# Mutating a helical minibinder against a DUF2344 protein

The starting design was a 65-residue minibinder that laid two helices across a site made mostly of loops. Its target was a DUF2344 domain-containing protein from Eubacteriales, possibly a single domain of it.

Target sequence: MFKVRIKFEKNEYSAYISHLDLMNTLQRSLVRAKLPVRYTEGFNPHIYLSILVPLSTGYQSQCELADFDLTTDTLPEDLAHRLNGVLPHGLRVLEVGQASRPVNQIAFCGYEVHYSSPWDASIPALFEGEVKILKHSKRGDREVVLGDYVRSLEFFPEREGFCCRCVLKAGDDPLNPSYITDILRFHDKIEREDRPLYVRQSILDGEGKDFFQIGKGK

Starting design: SKEEERLRRILRITQAFLRAVSYVAKLFEEKVEEGLDEEDIEDFIFALRRLYKLFRRDVEEELSR

Computed backbone of the complex, before any changes:
Amino acid sequence: MFKVRIKFEKNEYSAYISHLDLMNTLQRSLVRAKLPVRYTEGFNPHIYLSILVPLSTGYQSQCELADFDLTTDTLPEDLAHRLNGVLPHGLRVLEVGQASRPVNQIAFCGYEVHYSSPWDASIPALFEGEVKILKHSKRGDREVVLGDYVRSLEFFPEREGFCCRCVLKAGDDPLNPSYITDILRFHDKIEREDRPLYVRQSILDGEGKDFFQIGKGK
Amino acid sequence: SKEEERLRRILRITQAFLRAVSYVAKLFEEKVEEGLDEEDIEDFIFALRRLYKLFRRDVEEELSR
């Protein structure tokens, strides 16, 4: 049995797919690609499939990770090509590897958030010092310090608007980049109609290196 | 023919767009069950407007070839 990990893209056409529909789409695509996948046991078997890091609906990504098992002991060289031949437009396998690295080693996610509002040079100053935010949970809200969740945070003017490039805490107590948007909106640095475009660019380990390991059987 | 190939590409773009709209519609229906507010409606309109803009651009690129 070979444990497979794929890195795949979600573009703007696929950004609003639900988690359930994404799971179903990937499972159906694995069948259509005729890959020898492992199924769950019982009377309603499903392909063993997990998505490693949840992504908010409406977000794009260059780095989504999914794991599944093959019943064979080897990784087909053409797996990405076969999946990409059957995946719907907006989902595309970028890289294929072995699922040997434990999920709990994921520590950060990198994002780019694109705003259409004009660049304001005072924006970076908002994030200097101790910035407190109200983090939401099912048990209620709690005040936290933004800096405890931010590995890096940078802003860049763009031809139309500006971009925030950030690396944020992931795992069991993650920070969604929408909190950066909330701070900008609270300080009137973006227009009220500005609906940012969120793109996850990377999934990283505790050292800030790419968690994904390309096709290493050796 | 070249015209048939162009039409097939436009068909694929159109199918991708319609699928994307169905994702947004399903999300909106779930929000109706939870209770809509004005911001939810604005998010829905934004998503559809963005998808239409993308679709229009992709089709226009094919028509200009």

On the binder's first helix, Ala16 and Ala20 sat against target Tyr13, while Tyr23, Val24 and Leu27 gathered around target Tyr16, and Lys26 paired with target Asp21. The second helix met the same tyrosines and formed salt bridges to target Arg195 and Glu12.

All structures and changes in binding described here came from computation, not experiment. Each round mutated the running best, initially this design.

## Round 1

Binder arginine 19 was mutated to lysine and valine 24 to glutamate. Arg19 had grazed target Pro88 and His89, and Val24 had rested on target Tyr16.

The variant ranked far lower than the running best and could not be placed reliably. Burying a charge against Tyr16 may have been costly, although the lysine could have contributed.

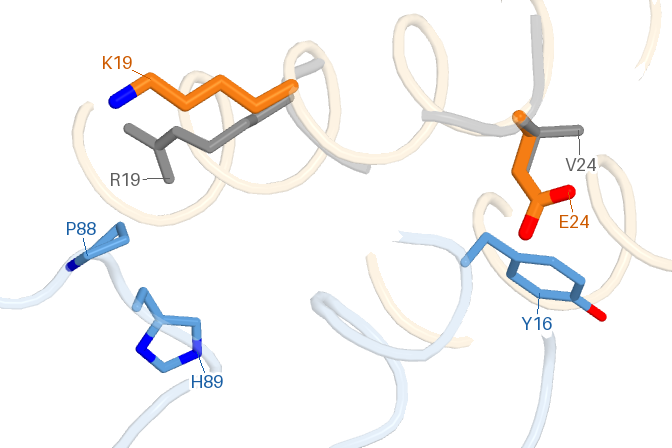
Valine 24 to glutamate and arginine 19 to lysine, overlaid on the earlier pose, with old side chains gray, new ones orange, and target Tyr16, Pro88 and His89 blue. In every panel, a dashed line is a polar contact in that particular model; a bond that most other predictions lack is treated as absent in the text.

## Round 2

Binder alanine 20, against target Tyr13, was changed to methionine, and valine 24, against target Tyr16, again to glutamate.

By the model, binding was far less likely, and no dependable pose emerged. The shared glutamate was a suspect, but methionine might also have crowded Tyr13.

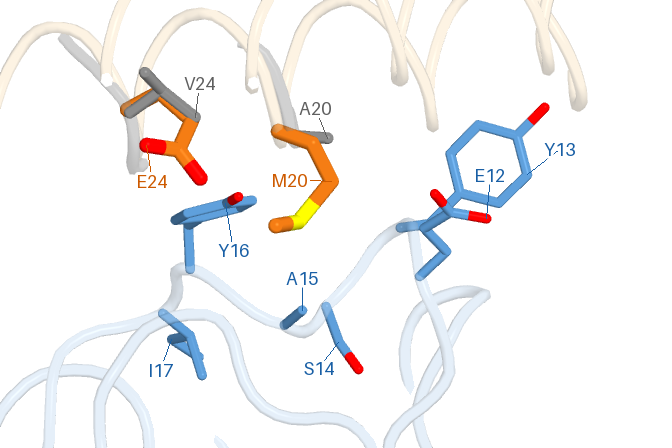
Alanine 20 to methionine and valine 24 to glutamate, overlaid on the earlier pose near target Tyr13 and Tyr16.

## Round 3

The binder mutations were alanine 16 to valine and phenylalanine 46 to glutamine. Ala16 had nestled against target Tyr13 and His89, and Phe46 against target Arg195 and Leu197.

This pair ranked far lower, with its placement uncertain. Branched valine may have fitted poorly, or glutamine may have lacked the flat surface that suits stacking on arginine.

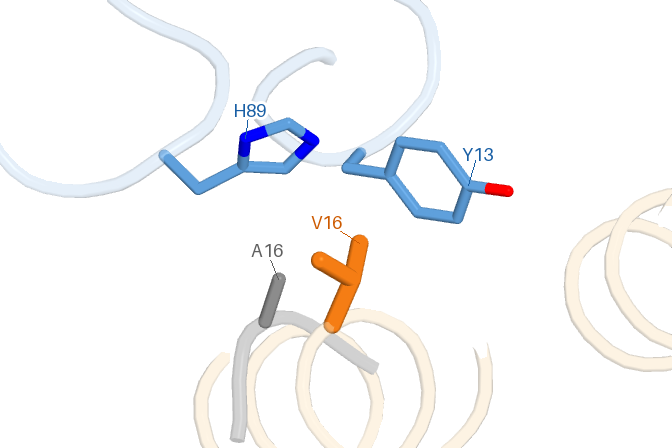
Alanine 16 to valine, with target Tyr13 and His89.

## Round 4

Binder alanine 20, beside target Tyr13, went to isoleucine, and phenylalanine 46, on target Arg195 and Leu197, to leucine.

The model rated the variant far less likely to bind and found no convincing pose. Both positions stayed nonpolar, suggesting that size or shape mattered at one or both.

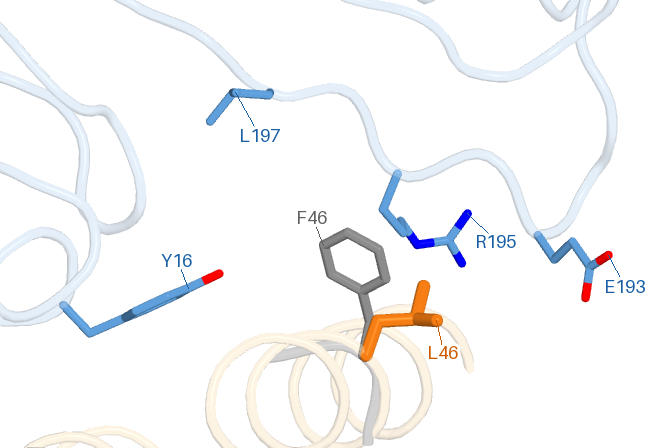
Phenylalanine 46 to leucine, with target Glu193, Arg195 and Leu197.

## Round 5

Binder lysine 26 and leucine 51 were each mutated to tyrosine. Lys26 had formed a salt bridge with target Asp21, while Leu51 had only brushed target Glu12 and Tyr13.

The result ranked far lower and lacked a trustworthy pose. Neutral tyrosine cannot replace a charge pair, and a ring at position 51 may have been too bulky.

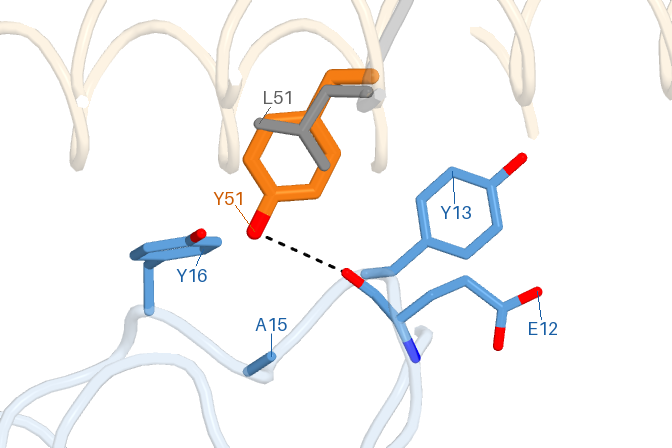
Leucine 51 to tyrosine, with target Glu12, Tyr13 and Tyr16.

## Round 6

This round changed binder alanine 20 to valine and leucine 54 to alanine. Both had touched target Tyr13, and Leu54 also target Glu12.

Predicted binding became far less likely. Val20 still met Tyr13, and Ala54 touched Glu12 and made a backbone hydrogen bond to Tyr13. Binder Arg50 traded its Glu12 salt bridge for a hydrogen bond to the backbone of target Arg195. Adding bulk at one position while removing it at the other perhaps shifted the helices unfavorably.

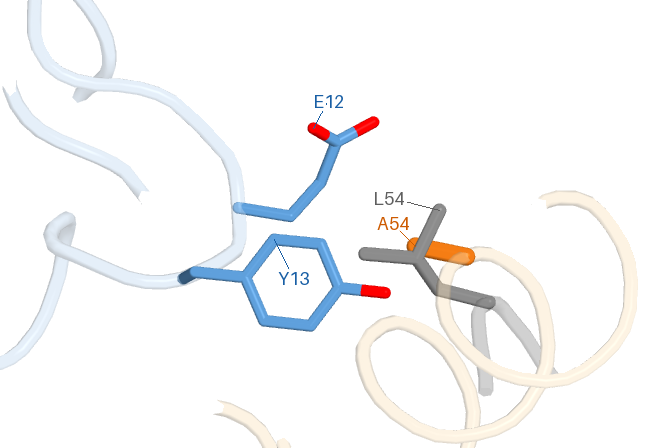
Leucine 54 to alanine, with target Glu12 and Tyr13.

## Round 7

Binder alanine 16 went to arginine, tyrosine 23 to phenylalanine and phenylalanine 46 to tyrosine. On the target, the first had touched Tyr13 and His89, the second Tyr16 and Ile17, and the third Arg195 and Leu197.

The combination ranked far lower. Arg16 and Phe23 kept the old partners, while Tyr46 left Leu197 and hydrogen-bonded to the Arg195 backbone. These modest contact changes did not explain the drop.

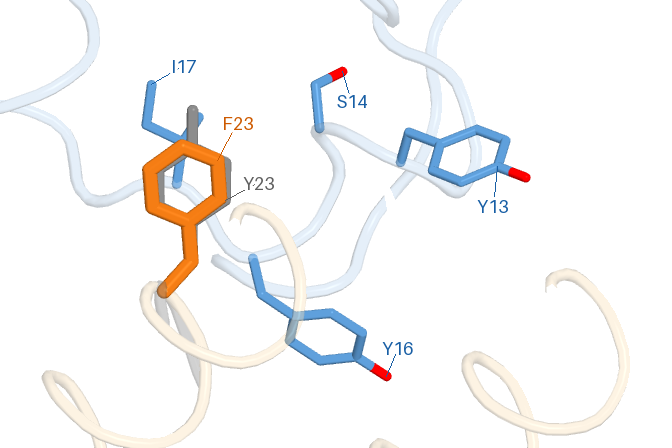
Tyrosine 23 to phenylalanine, with target Ser14, Tyr16 and Ile17.

## Round 8

Binder leucine 27, on target Tyr16 and Thr57, was mutated to glutamate, and leucine 54, on target Glu12 and Tyr13, to isoleucine.

The variant ranked about level with the running best and was not kept. Glu27 retained only Thr57, and Ile54 retained both partners. Neither leucine seemed essential, unless opposing effects cancelled.

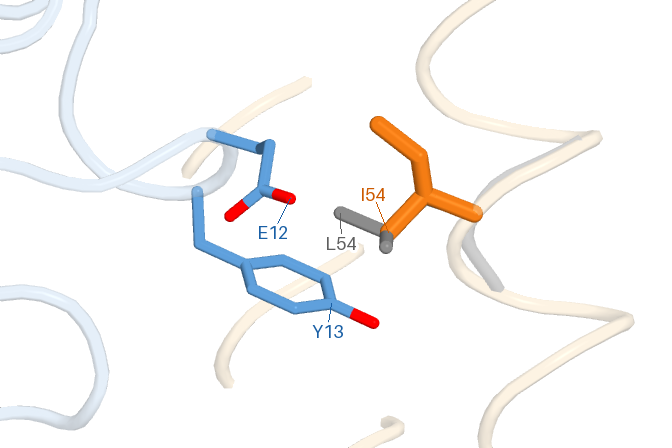
Leucine 54 to isoleucine, with target Glu12 and Tyr13.

## Round 9

The binder mutations were phenylalanine 17 to tryptophan and aspartate 58 to isoleucine. Phe17 had skimmed target Tyr13, and Asp58 had hydrogen-bonded to it.

This design was far less likely to bind, by the model. Both new residues made only glancing contact with Tyr13, and binder Leu27, Phe46 and Arg50 lost contacts. Isoleucine's side chain cannot accept a hydrogen bond, a plausible cause, though tryptophan may have shared the blame.

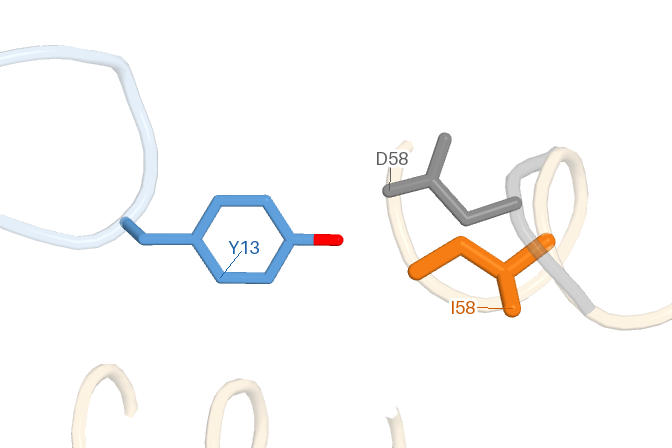
Aspartate 58 to isoleucine, with target Tyr13.

## Round 10

Binder alanine 16 was changed to lysine, tyrosine 23 to leucine and aspartate 58 to methionine. Ala16 had met target Tyr13 and His89, Tyr23 had covered target Tyr16 and Ile17, and Asp58 had hydrogen-bonded to Tyr13.

The variant ranked far lower, with no reliable placement. Losing a ring and a hydrogen-bond acceptor together may have loosened the hold on both target tyrosines.

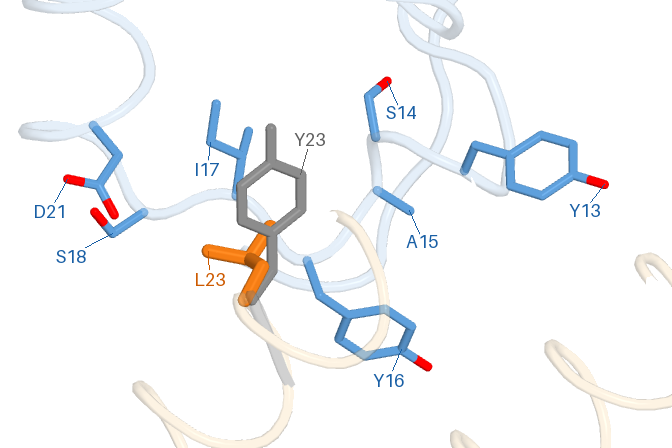
Tyrosine 23 to leucine, overlaid on the earlier pose near target Tyr16 and Ile17.

## Round 11

Binder alanine 16, against target Tyr13 and His89, went to glycine, and lysine 26, paired with target Asp21, to methionine.

The model judged binding far less likely and left the pose unresolved. Methionine resembles lysine in length but lacks its charge, and glycine removes a packing methyl group, so either could have hurt.

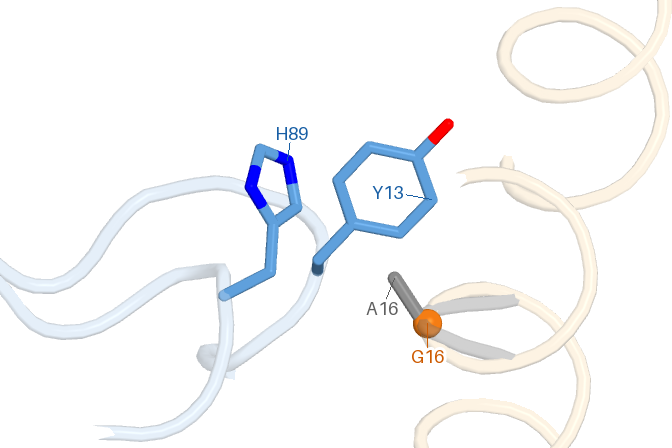
Alanine 16 to glycine, overlaid on the earlier pose near target Tyr13 and His89.

## Round 12

Binder tyrosine 23, on target Tyr16 and Ile17, was mutated to phenylalanine, and aspartate 58, hydrogen-bonded to target Tyr13, to glutamate.

The pair ranked lower. Phe23 kept its neighbors and Glu58 kept the hydrogen bond, although binder Phe46 left target Leu197. The missing hydroxyl or the longer acid might have mattered, but the contacts offered no clear reason.

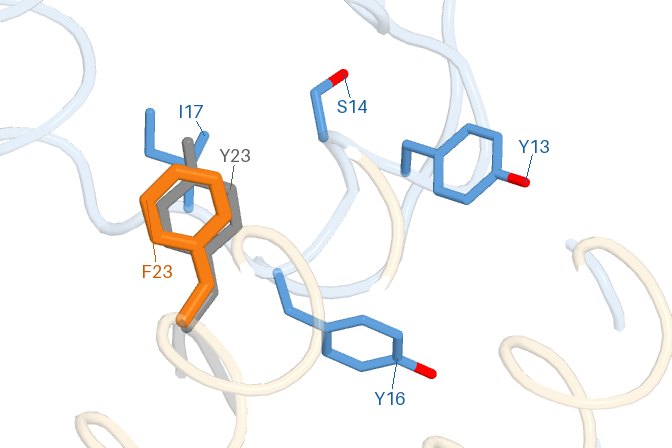
Tyrosine 23 to phenylalanine, with target Tyr13, Ser14, Tyr16 and Ile17.

## Round 13

This round changed binder phenylalanine 46 to tryptophan and arginine 50 to phenylalanine. Both had touched target Leu197; Phe46 had also met target Arg195, and Arg50 had paired with target Glu12.

Binding was far less likely in the model, which gave no credible pose. Two rings one helical turn apart may have crowded each other, or the arginine's polar contacts may have been missed.

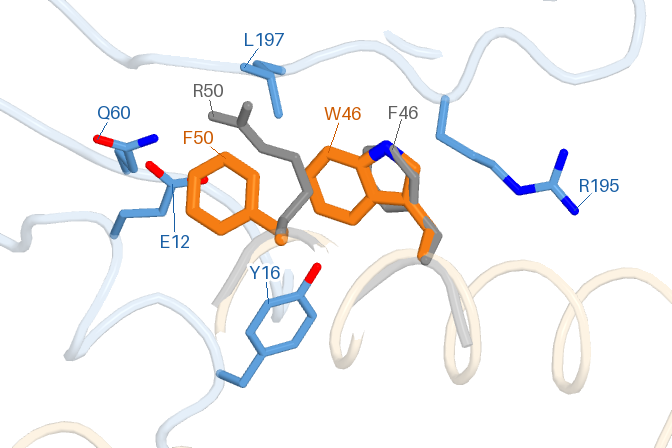
Phenylalanine 46 to tryptophan and arginine 50 to phenylalanine, overlaid on the earlier pose near target Glu12, Arg195 and Leu197.

## Round 14

Binder alanine 16 went to tyrosine and alanine 20 to phenylalanine. Both had lain against target Tyr13, and Ala16 also against target His89.

The variant ranked far lower, and its position on the target was doubtful. Large rings probably kept the first helix from approaching Tyr13 closely.

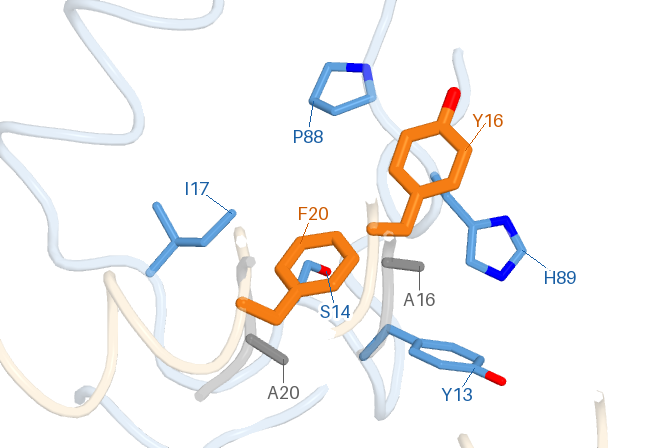
Alanine 16 to tyrosine and alanine 20 to phenylalanine, with target Tyr13, Pro88 and His89.

## Round 15

Binder isoleucine 41, which had no lasting target contact, was mutated to valine, and leucine 54, on target Glu12 and Tyr13, to lysine.

The design ranked higher and became the running best, carrying both mutations forward. Lys54 kept both partners, and binder Leu51 settled against Tyr13. Lysine plausibly offered hydrocarbon to the ring and positive charge near Glu12, though no salt bridge appeared and valine's share was unknown.

Binder Arg50 left Glu12 for the backbone of target Arg195, and binder Phe46 left target Leu197. Both losses had also occurred in rounds 6 and 9, so they alone probably did not explain those results.

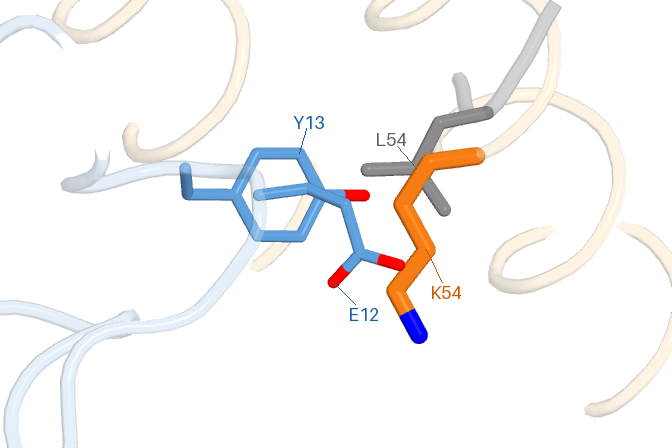
Leucine 54 to lysine, with target Glu12 and Tyr13.

## Round 16

The binder mutations were arginine 12 to glutamate and glutamate 42 to leucine. Arg12 had grazed target His89, and Glu42 had formed a salt bridge with target Arg195.

By the model, this variant was more likely to bind than the running best, and both mutations were kept. The new glutamate made no consistent target contact, while Leu42 lay against target Arg192 and Arg195. Binder Glu38 and Glu39 gained salt bridges to Arg192. Leucine may have covered the arginines' hydrocarbon stems while nearby acids met their charges, although its effect was not isolated.

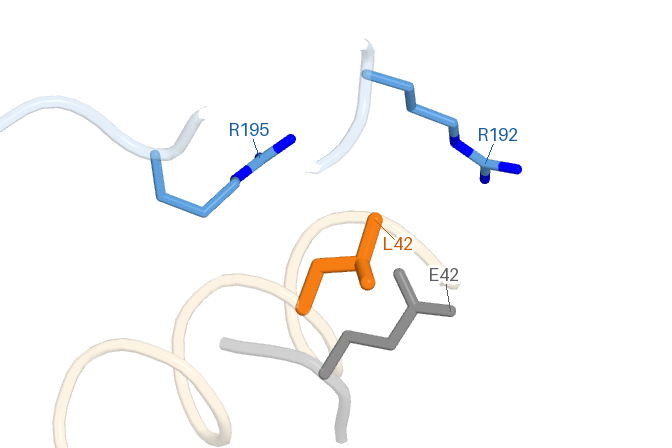
Glutamate 42 to leucine, with target Arg192 and Arg195.

## Round 17

Binder alanine 20 was changed to glycine, leucine 27 to valine and phenylalanine 46 to tryptophan. In the running best, Ala20 had touched target Tyr13, Leu27 target Tyr16, and Phe46 target Glu193 and Arg195.

The variant ranked higher, and all three mutations were retained. Trp46 kept both partners and hydrogen-bonded to the Glu193 backbone, presumably through its ring NH. Gly20 and Val27 made only faint contact, while binder Tyr23 reached target Ser14 and binder Leu42 reached Glu193. The smaller residues may have allowed closer seating. Tryptophan's presence here suggested that round 13 had suffered from replacing Arg50, though the surrounding sequence differed.

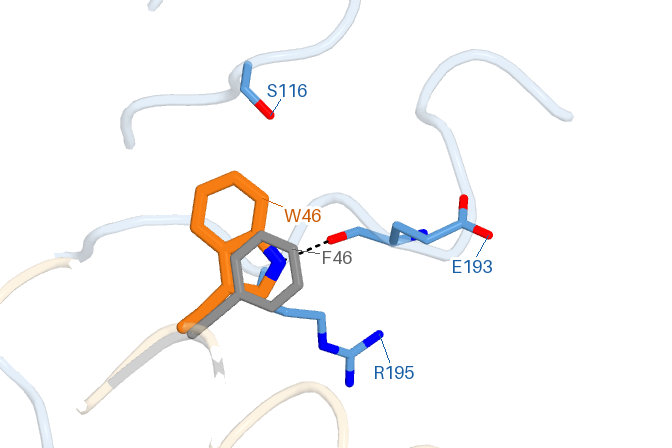
Phenylalanine 46 to tryptophan, with target Ser116, Glu193 and Arg195.

## What the predictions favored

The design from round 17 was the best overall. It ranked far higher than the start, and its interface was predicted with confidence.

Final design: SKEEERLRRILEITQAFLRGVSYVAKVFEEKVEEGLDEEDVLDFIWALRRLYKKFRRDVEEELSR

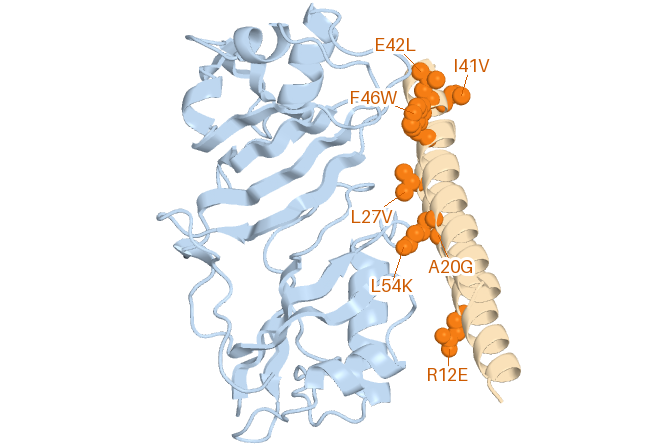
The final complex, with the target pale blue, the binder pale orange and side chains that differ from the start as orange spheres.

Because mutations always came in groups, preferences at single positions remained inferences. Around target Tyr13, the predictions favored a binder with alanine at 16, glycine or alanine at 20, leucine at 51, lysine at 54 and a hydrogen-bonding aspartate at 58. Target Tyr16 was best served by binder Tyr23 and the compact, nonpolar Val24 and Ala47, and target Asp21 by the positive charge of binder Lys26. Binder position 27 appeared more forgiving.

Along target Arg192 to Leu197, the predictions favored binder acids at 38, 39 and 43, leucine at 42, and tryptophan at 46 and arginine at 50 to hydrogen-bond with the backbone. They disfavored combinations that added bulk at 16 or 20, put glutamate at 24, removed the ring at 23 or 46, or took the charge from 26, 50 or 58.